The surface this antibody covers is mostly helical, with nonpolar patches bordered by acidic side chains and loops. It belongs to a DUF3077 domain-containing protein from Burkholderiaceae. All structures and outcomes here are computed, so they are plausible forecasts that no measurement has checked.

Target: MPQFQTSQQFLAQGLIPRLDACFRRIETSGTLVRSHATVYAAFLSDLMENRIDASNPSVGDMLGMVGEFCDLVELEYASTH

Starting antibody Fv: VH: QVQLQQSGTELMRPGASVKISCKAFGYFFKYFGMNWMKQRPGQGLDWIGYIIPFNGATTNNRKFKGKATLTVDRSSSTAYMELSSLTSEDSAVYYCARPNFLPYRLAYWGQGTLVTVSA VL: DIVLTQSPTYLAVSLGQRATISCRASESVSNIGSLGRHWYQQKPGQPPKLLIYRASTLQSGIPARFSGSGSRTDFTLTINPVETDDVATYYCQQSDGDRATFGSGTKLEIK

Predicted complex (target, then binder):
């Protein structure tokens, strides 16, 4: 039987393709923007691989941060294309 | 609950160096950047720089290049700032702060560390 | 570098009245950075406290009499009605995704 998936892991699963698309859109951005994207990717991987406790309240904060980051990158991309 | 605990008051002489600490509690330290700010008595806030514990990536205010060095120790969930070649201009309260969402949205602040540089 | 100019530097307002603090950025920033427009309150001996983020969103636990507005290079903090607990120094902040800058500060007093 496959793994148990938490509600937080379900949300993370939806963010992965959005973040992947963001990596292409920020390729020419400053180092700090790209560093944040790398951190968010590592966080999502750690969450999906059960390397962090999905029930910890900080997981929700991080998922919000990733979502907001993707929203801003998408907004910036739309405004210049 | 998120908490940032800074090291205590530093009484320093000109020319020395000082390393102040900011120990983090209640969150996954490596995923959240740490900001440092300077505030001289009766004056406003100067942003010194930002460090991401995950990979050590930093950005510093040009004003503090060569003055402030930011590091982290992920095993102890502690951020550090070292000030070099101290002068009386470095006398200030120094704050660490963590964002709650986007970088620079500083919802969580340490209590401050007073550094006094006197001849 | 972006310079944030706050006005006024000093503001005295009667209890129950409206206080308005302005912040002007020296230049416009990209969309990613421009959403880093925040307001902080600082009382003596304490670290700053986040009031408003993304120009107009109220931080959790902050009274609704605080509000923010504006865009691009100009944004404002409004306190209405002013209460005695609001005596403090207020700072605006702008980030561009790589750097952060604080405004010069506005000291609010009750007259």
């Amino acid at each position: 039987m496959p793994q148990f998936q938490t509600s937080q892991q379900f949300l993370a699963q939806g963010l992965i393709p959005r973040l992947d698309a963001c990596f292409r859109r920020i390729e020419t951005s400053g180092t700090l923007v790209r560093s944040h994207a790398t951190v968010y990717a590592a966080f999502l991987s750690d969450l999906m691989e059960n390397r962090i406790d999905a029930s910890n309240p900080s997981v929700g904060d991080m998922l919000g941060m990733v979502g907001e980051f993707c929203d801003l990158v998408e907004l910036e991309y739309a405004s210049t294309h | 609950q998120v908490q940032l605990q800074q090291s205590g008051t530093e009484l320093m002489r000109p020319g020395a160096s000082v390393k102040i600490s900011c120990k983090a509690f209640g969150y996954f330290f490596k995923y959240f950047g740490m900001n440092w700010m300077k505030q001289r008595p009766g004056q406003g806030l100067d942003w010194i720089g930002y460090i991401i514990p995950f990979n050590g990536a930093t950005t510093n205010n040009r004003k503090f290049k060569g003055k402030a060095t930011l590091t982290v120790d992920r095993s102890s969930s502690t951020a550090y700032m070292e000030l070099s070649s101290l002068t009386s201009e470095d006398s200030a309260v120094y704050y660490c702060a963590r964002p709650n969402f986007l970088p620079y949205r500083l919802a969580y602040w340490g209590q401050g560390t007073l550094v006094t540089v006197s001849a | 570098d972006i310079v944030l100019t706050q006005s006024p530097t000093y503001l005295a307002v009667s209890l129950g009245q409206r206080a308005t603090i302005s912040c002007r950025a020296s230049e416009s920033v990209s969309n990613i950075g421009s959403l880093g427009r925040h307001w902080y309150q600082q009382k003596p001996g304490q670290p700053p406290k986040l009031l408003i983020y993304r120009a107009s969103t109220l931080q959790s636990g902050i009274p609704a009499r605080f509000s923010g507005s504006g865009s691009r290079t100009d944004f404002t903090l409004t306190i209405n009605p002013v209460e005695t607990d609001d005596v403090a120094t207020y700072y605006c902040q702008q980030s561009d995704g790589d750097r952060a800058t604080f405004g010069s500060g506005t000291k609010l007093e009750i007259k």

Heavy-chain residues carry the prefix H:, light-chain residues L:, and target residues none. Numbering runs sequentially along each chain. Each trial modifies the current lead, initially the starting design, and is compared with it.

Problem 1. H:G33 makes no steady target contact, and L:S30 only grazes E76. What do H:G33F and L:S30Y do?

Solution. The pair is predicted to be helpful and becomes the current lead. H:F33 rests against L32, S35 and H36, while H:Y50 loses its hold on H36. L:Y30 still only grazes E76, so the likelier source of the gain is the phenylalanine covering surface that glycine cannot reach.

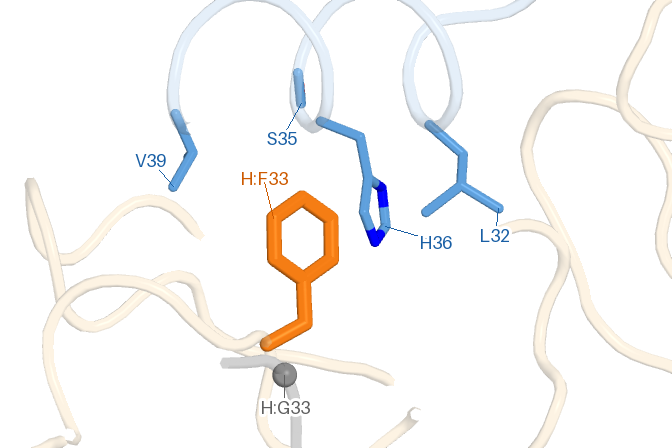
H:G33F beside L32, S35, H36 and V39, with the old side chain gray, the new one orange and target residues blue. Throughout, dashed lines are the polar contacts of just the one model drawn; a bond that most other predictions lack is treated as absent in the text.

Problem 2. H:F101 lies against M65, and L:Y30 brushes E76. How does the design fare with H:F101G and L:Y30K?

Solution. It is predicted to bind better, and both substitutions are kept. L:K30 forms a salt bridge with E76, while H:G101 hardly meets the target. The pose shifts: H:F32 gains S58 and D61, H:G26 makes a backbone hydrogen bond to N56, and H:K30 loses its bridge to D46. The new charge pair, the room freed by glycine, or both may be responsible.

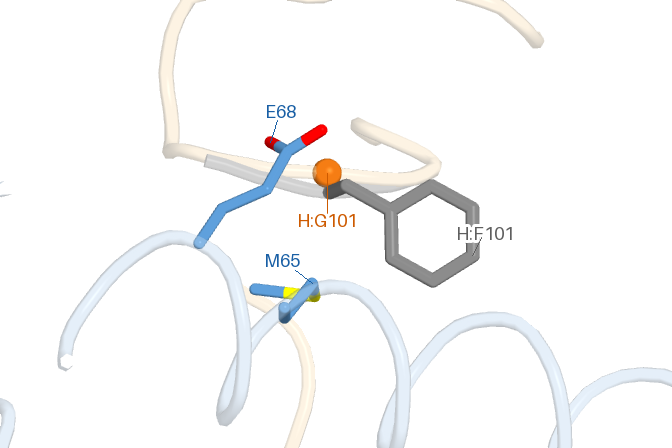
H:F101G near M65 and E68, with the old binder laid onto the new pose.

Problem 3. H:P99 sits against M65 and L:I32 against L72. What follows from H:P99A and L:I32V?

Solution. The predicted effect is negative, so neither is kept. L:V32 retains L72 and adds E76, but H:A99 scarcely reaches M65, and hydrogen bonds to H36, N56 and S58 disappear. Proline may have been holding CDR-H3 in a useful shape.

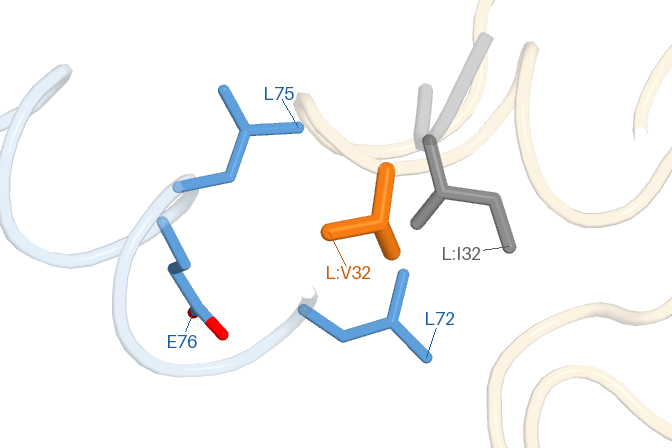
L:I32V beside L72, L75 and E76.

Problem 4. H:Y31 contacts V39, A42, F43 and I52 and hydrogen-bonds to D46. H:F54 covers V39 and A42, H:N100 meets D61, and H:Y108 grazes D61. What about H:Y31R, H:F54W, H:N100I and H:Y108F?

Solution. The variant comes out far behind in the prediction. H:R31 bridges to D46 and touches F43 and M62, but gives up V39, A42 and I52. H:W54 trades V39 for D46, H:I100 meets M65, and H:F108 has no steady contact. A salt bridge may be poor compensation for tyrosine's broad nonpolar contact, though any of the four could contribute.

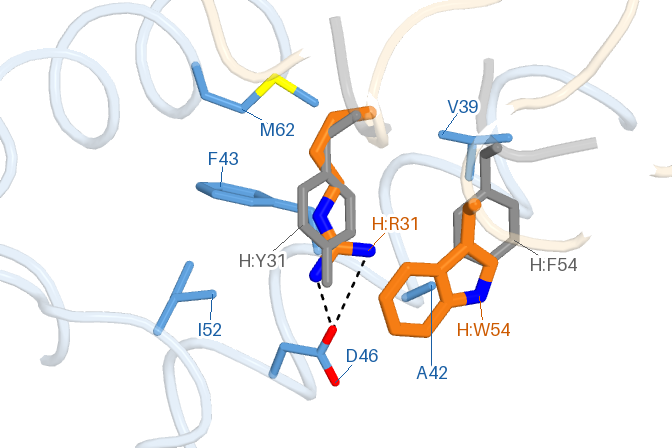
H:Y31R and H:F54W among V39, A42, F43, D46, I52 and M62.

Problem 5. H:Y27 lightly touches N56 and S58, as L:L35 does L72 and L75. What is the effect of H:Y27L with L:L35V?

Solution. The pair is predicted to be harmful and is dropped. H:L27 settles against N56, and L:V35 loses touch with the target. The pose shifts, restoring the H:K30 bridge to D46 but pulling H:F28 off N56 and H:F32 off S58. Even peripheral residues may help position the binder.

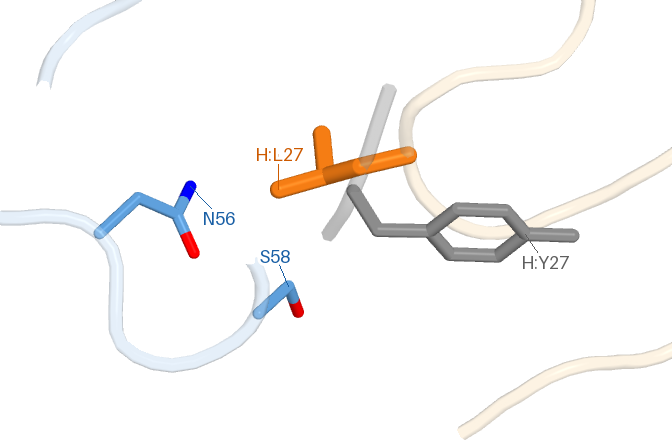
H:Y27L beside N56 and S58.

Problem 6. H:F32 spans S58, D61, M62 and M65, while H:Y104 has no steady partner. How do H:F32Y and H:Y104L compare?

Solution. They are predicted to be harmless, but the current lead stays. In a shifted pose, H:Y32 keeps only the methionines, H:L104 reaches L32, and H:K30 bridges to D46. Gains and losses appear to cancel.

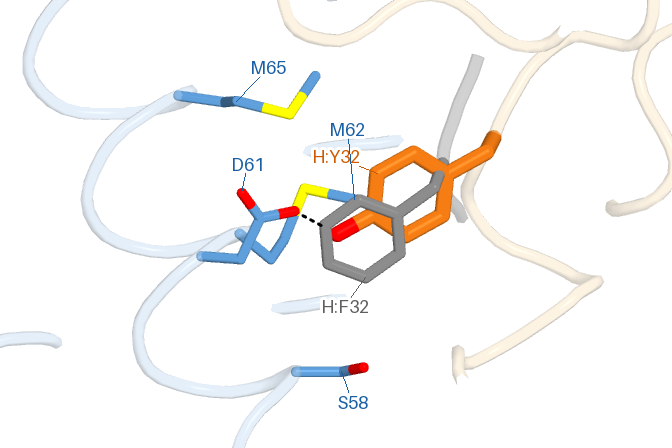
H:F32Y with S58, D61, M62 and M65.

Problem 7. L:K30 forms a salt bridge with E76, and L:R54 with E68. What happens with L:K30R and L:R54K?

Solution. The predicted effect is neutral, and neither is adopted. Both bridges survive, and each new side chain also lies against its glutamate. Positive charge seems to matter more here than which residue supplies it.

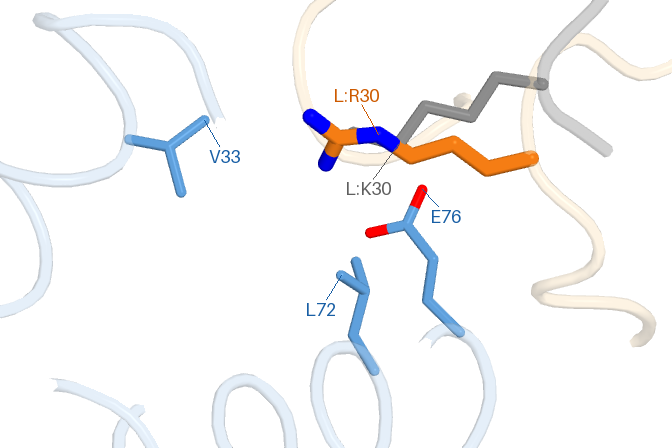
L:K30R near V33, L72 and E76.

Problem 8. H:Y27 skims N56 and S58, and H:I52 rests on S35. What comes of H:Y27L with H:I52T?

Solution. This design is predicted to bind much worse. H:L27 just brushes S58, and H:T52 just brushes V39. The pose moves, taking H:F32 off S58 and D61. Both trials containing H:Y27L shift the pose and fall behind, which casts suspicion on it, although it is never tested alone.

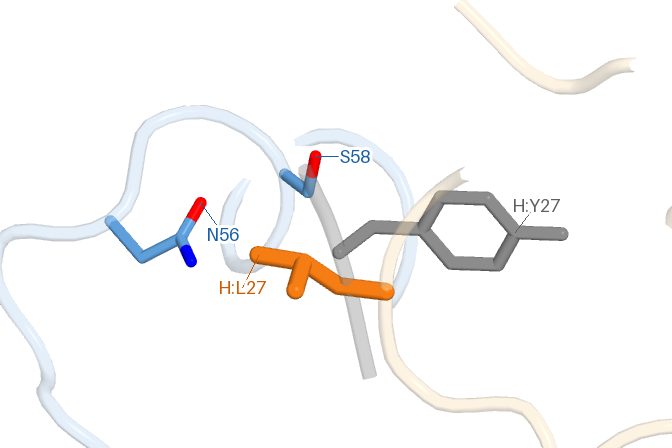
H:Y27L near N56 and S58.

Problem 9. H:F28 covers I52, N56, S58 and V59. H:L102 contacts E68 and F69, with a backbone hydrogen bond to E68. H:P103 grazes H36, and L:S95 has no steady contact. What do H:F28L, H:L102V, H:P103L and L:S95V do?

Solution. The variant comes out ahead in the prediction and becomes the current lead. H:L28 keeps I52 and N56 and makes a backbone hydrogen bond to S58. H:V102 preserves the leucine's contacts and adds M65, H:L103 reaches L72, and L:V95 grazes T31. Elsewhere, L:I32 gains L75 and E76, and the L:G97 backbone bonds to T31. Fuller coverage of the helix from M65 to E76 is a plausible reason, but no single substitution can be credited.

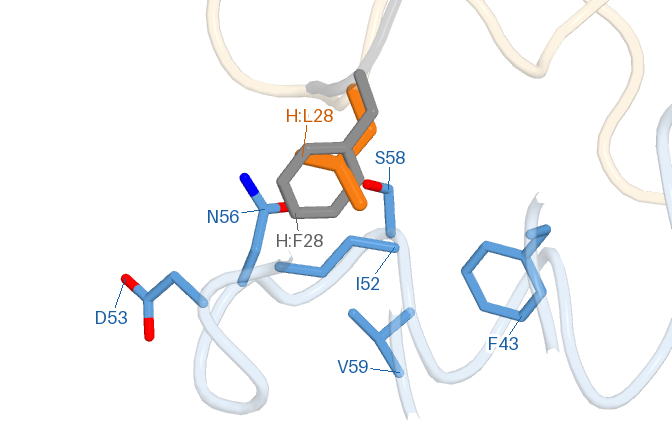
H:F28L among F43, I52, D53, N56, S58 and V59.

Problem 10. H:Y31 lies against F43, D46 and I52 and hydrogen-bonds to D46, while H:F54 covers V39 and A42. What results from H:Y31D and H:F54I?

Solution. The result is inferior by the score and is set aside. H:D31 keeps F43 but brings a negative charge close to D46. H:I54 barely reaches its two partners, and L:I32 loses its contacts. Charge repulsion and the loss of two aromatic rings probably both count.

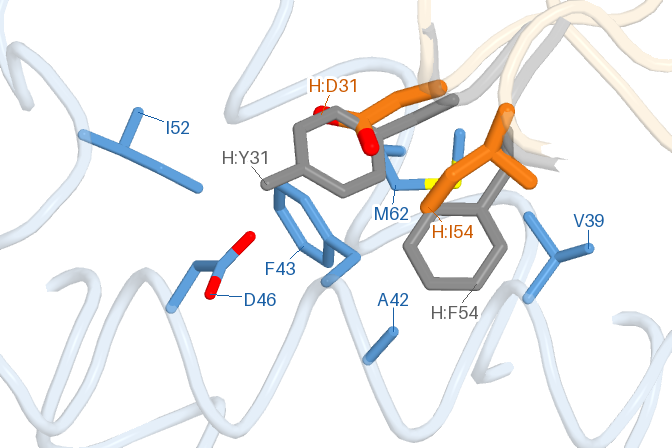
H:Y31D and H:F54I with V39, A42, F43, D46, I52 and M62.

Problem 11. H:F32 spans S58, D61, M62 and M65, H:Y50 hydrogen-bonds to H36, H:R98 bridges to D61, and H:P99 grazes M65. What about H:F32I, H:Y50R, H:R98T and H:P99I?

Solution. The variant comes out level in the prediction, leaving the current lead in place. The pose shifts, and H:I32 holds only the methionines. H:T98 has no steady contact, while H:R50 and H:I99 skim S35 and H36 respectively. H:L28 gains F43, but the contacts do not really explain why so many losses are tolerated.

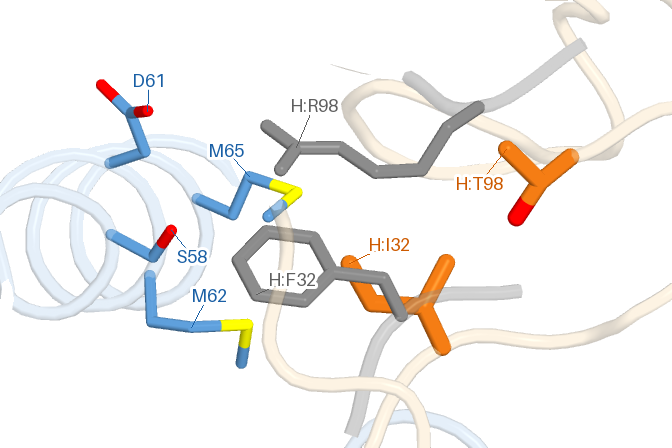
H:F32I and H:R98T beside S58, D61, M62 and M65.

Problem 12. H:F54 covers V39 and A42. H:V102 touches M65, E68 and F69, and its backbone bonds to E68. How do H:F54Y and H:V102L fare?

Solution. Predicted binding is about the same, so neither is carried forward. H:Y54 keeps both partners, and H:L102 adds H36 and L72. However, H:Y50 loses its bond to H36 and H:R105 its bridge to E68, which may offset the extra nonpolar contact.

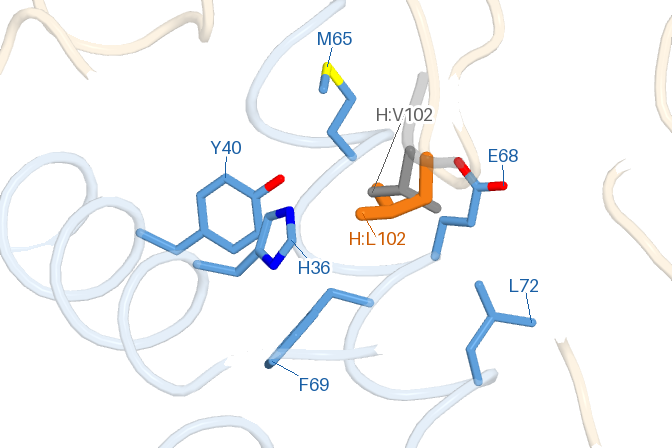
H:V102L among H36, Y40, M65, E68, F69 and L72.

Problem 13. H:G26 grazes N56, H:L28 rests on I52 and N56, and L:I32 covers L72, L75 and E76. The backbones of H:L28 and L:G97 bond to S58 and T31 respectively. What follows from H:G26Q, H:L28S, L:I32A and L:G97N?

Solution. The set is predicted to be harmful and is not kept. H:S28 retains only the backbone bond, L:A32 barely reaches L72 and E76, and L:N97 loses the bond to T31. H:Q26 remains peripheral. Shrinking two nonpolar side chains probably loosens both ends of the interface.

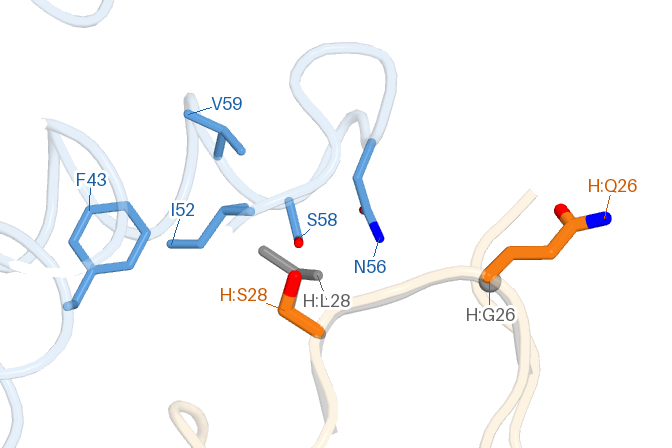
H:L28S and H:G26Q near F43, I52, N56, S58 and V59.

Problem 14. H:G101 skims M65 and E68, and L:D98 skims G30. What do H:G101D and L:D98V do?

Solution. The predicted effect is negative, and the current lead stands. L:V98 gains L32, but H:D101 sits close to the like-charged E68, which loses its bridge to H:R105. Bonds to H36 and T31 also vanish. Repulsion from E68 is a likely cause.

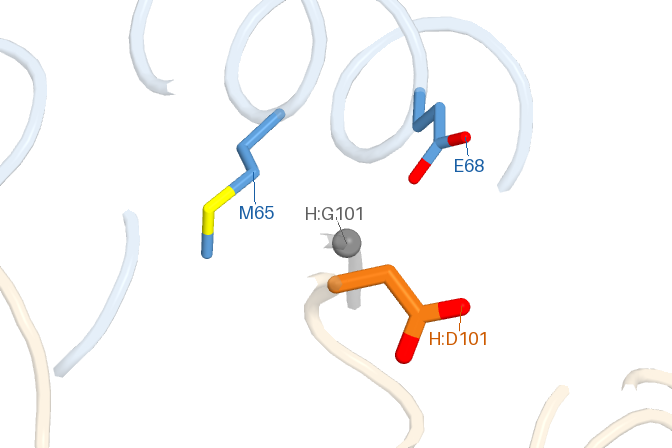
H:G101D beside M65 and E68.

Problem 15. H:G26 brushes N56, H:L28 rests on I52 and N56, H:F54 covers V39 and A42, and H:V102 touches M65, E68 and F69. What comes of H:G26S, H:L28T, H:F54Y and H:V102K?

Solution. The variant is far inferior by the score. H:T28 and H:K102 keep their backbone bonds to S58 and E68, but of their other contacts only the lysine's with F69 survives. H:Y54 loses V39, and H:S26 still only brushes N56. Since H:F54Y is tolerated in trial 12, the polar residues at H:28 and H:102 are the likelier causes. The lysine forms no salt bridge despite having E68 nearby.

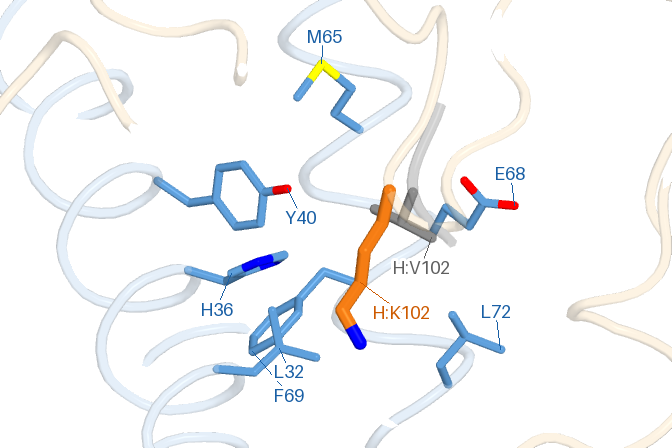
H:V102K among L32, H36, Y40, M65, E68, F69 and L72.

The best design overall comes from trial 9 and is predicted to bind far better than the start, with a confidently modelled interface. It carries H:F28L, H:G33F, H:F101G, H:L102V, H:P103L, L:S30K and L:S95V.

Final design: VH: QVQLQQSGTELMRPGASVKISCKAFGYLFKYFFMNWMKQRPGQGLDWIGYIIPFNGATTNNRKFKGKATLTVDRSSSTAYMELSSLTSEDSAVYYCARPNGVLYRLAYWGQGTLVTVSA VL: DIVLTQSPTYLAVSLGQRATISCRASESVKNIGSLGRHWYQQKPGQPPKLLIYRASTLQSGIPARFSGSGSRTDFTLTINPVETDDVATYYCQQVDGDRATFGSGTKLEIK

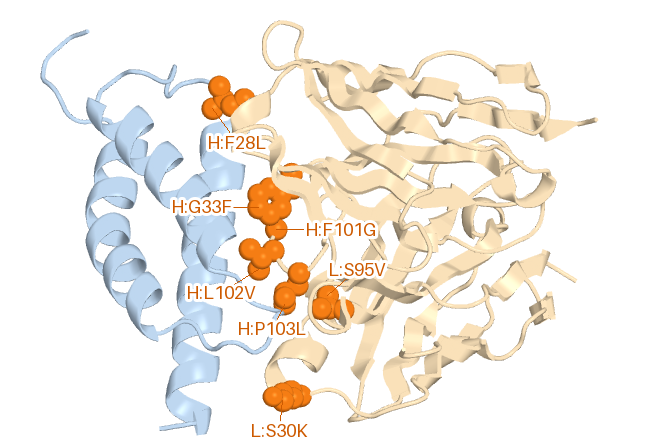
The whole final complex, with the target pale blue, the binder pale orange and side chains that differ from the start as orange spheres.

For this target, the predictions favor broad nonpolar coverage, with positive charges toward its acidic residues. Aromatic rings suit H:Y31 against F43 and D46, H:F33 against H36, and H:F54 over V39 and A42. H:32 covers M62 and M65 with phenylalanine, tyrosine or isoleucine. Medium-sized aliphatic residues suit H:28 at I52, H:102 at M65 and F69, H:103 at L72, and L:32 at L72 and L75. H:R105 and L:R54 pair with E68, and lysine also serves at L:54. H:R98 pairs with D61 but appears dispensable.

The predictions disfavor acidic residues facing D46 or E68, small or polar replacements at H:28 and L:32, charged ones at H:31 and H:102, and leucine at H:27. Because every trial combines substitutions, these preferences for individual positions remain inferences.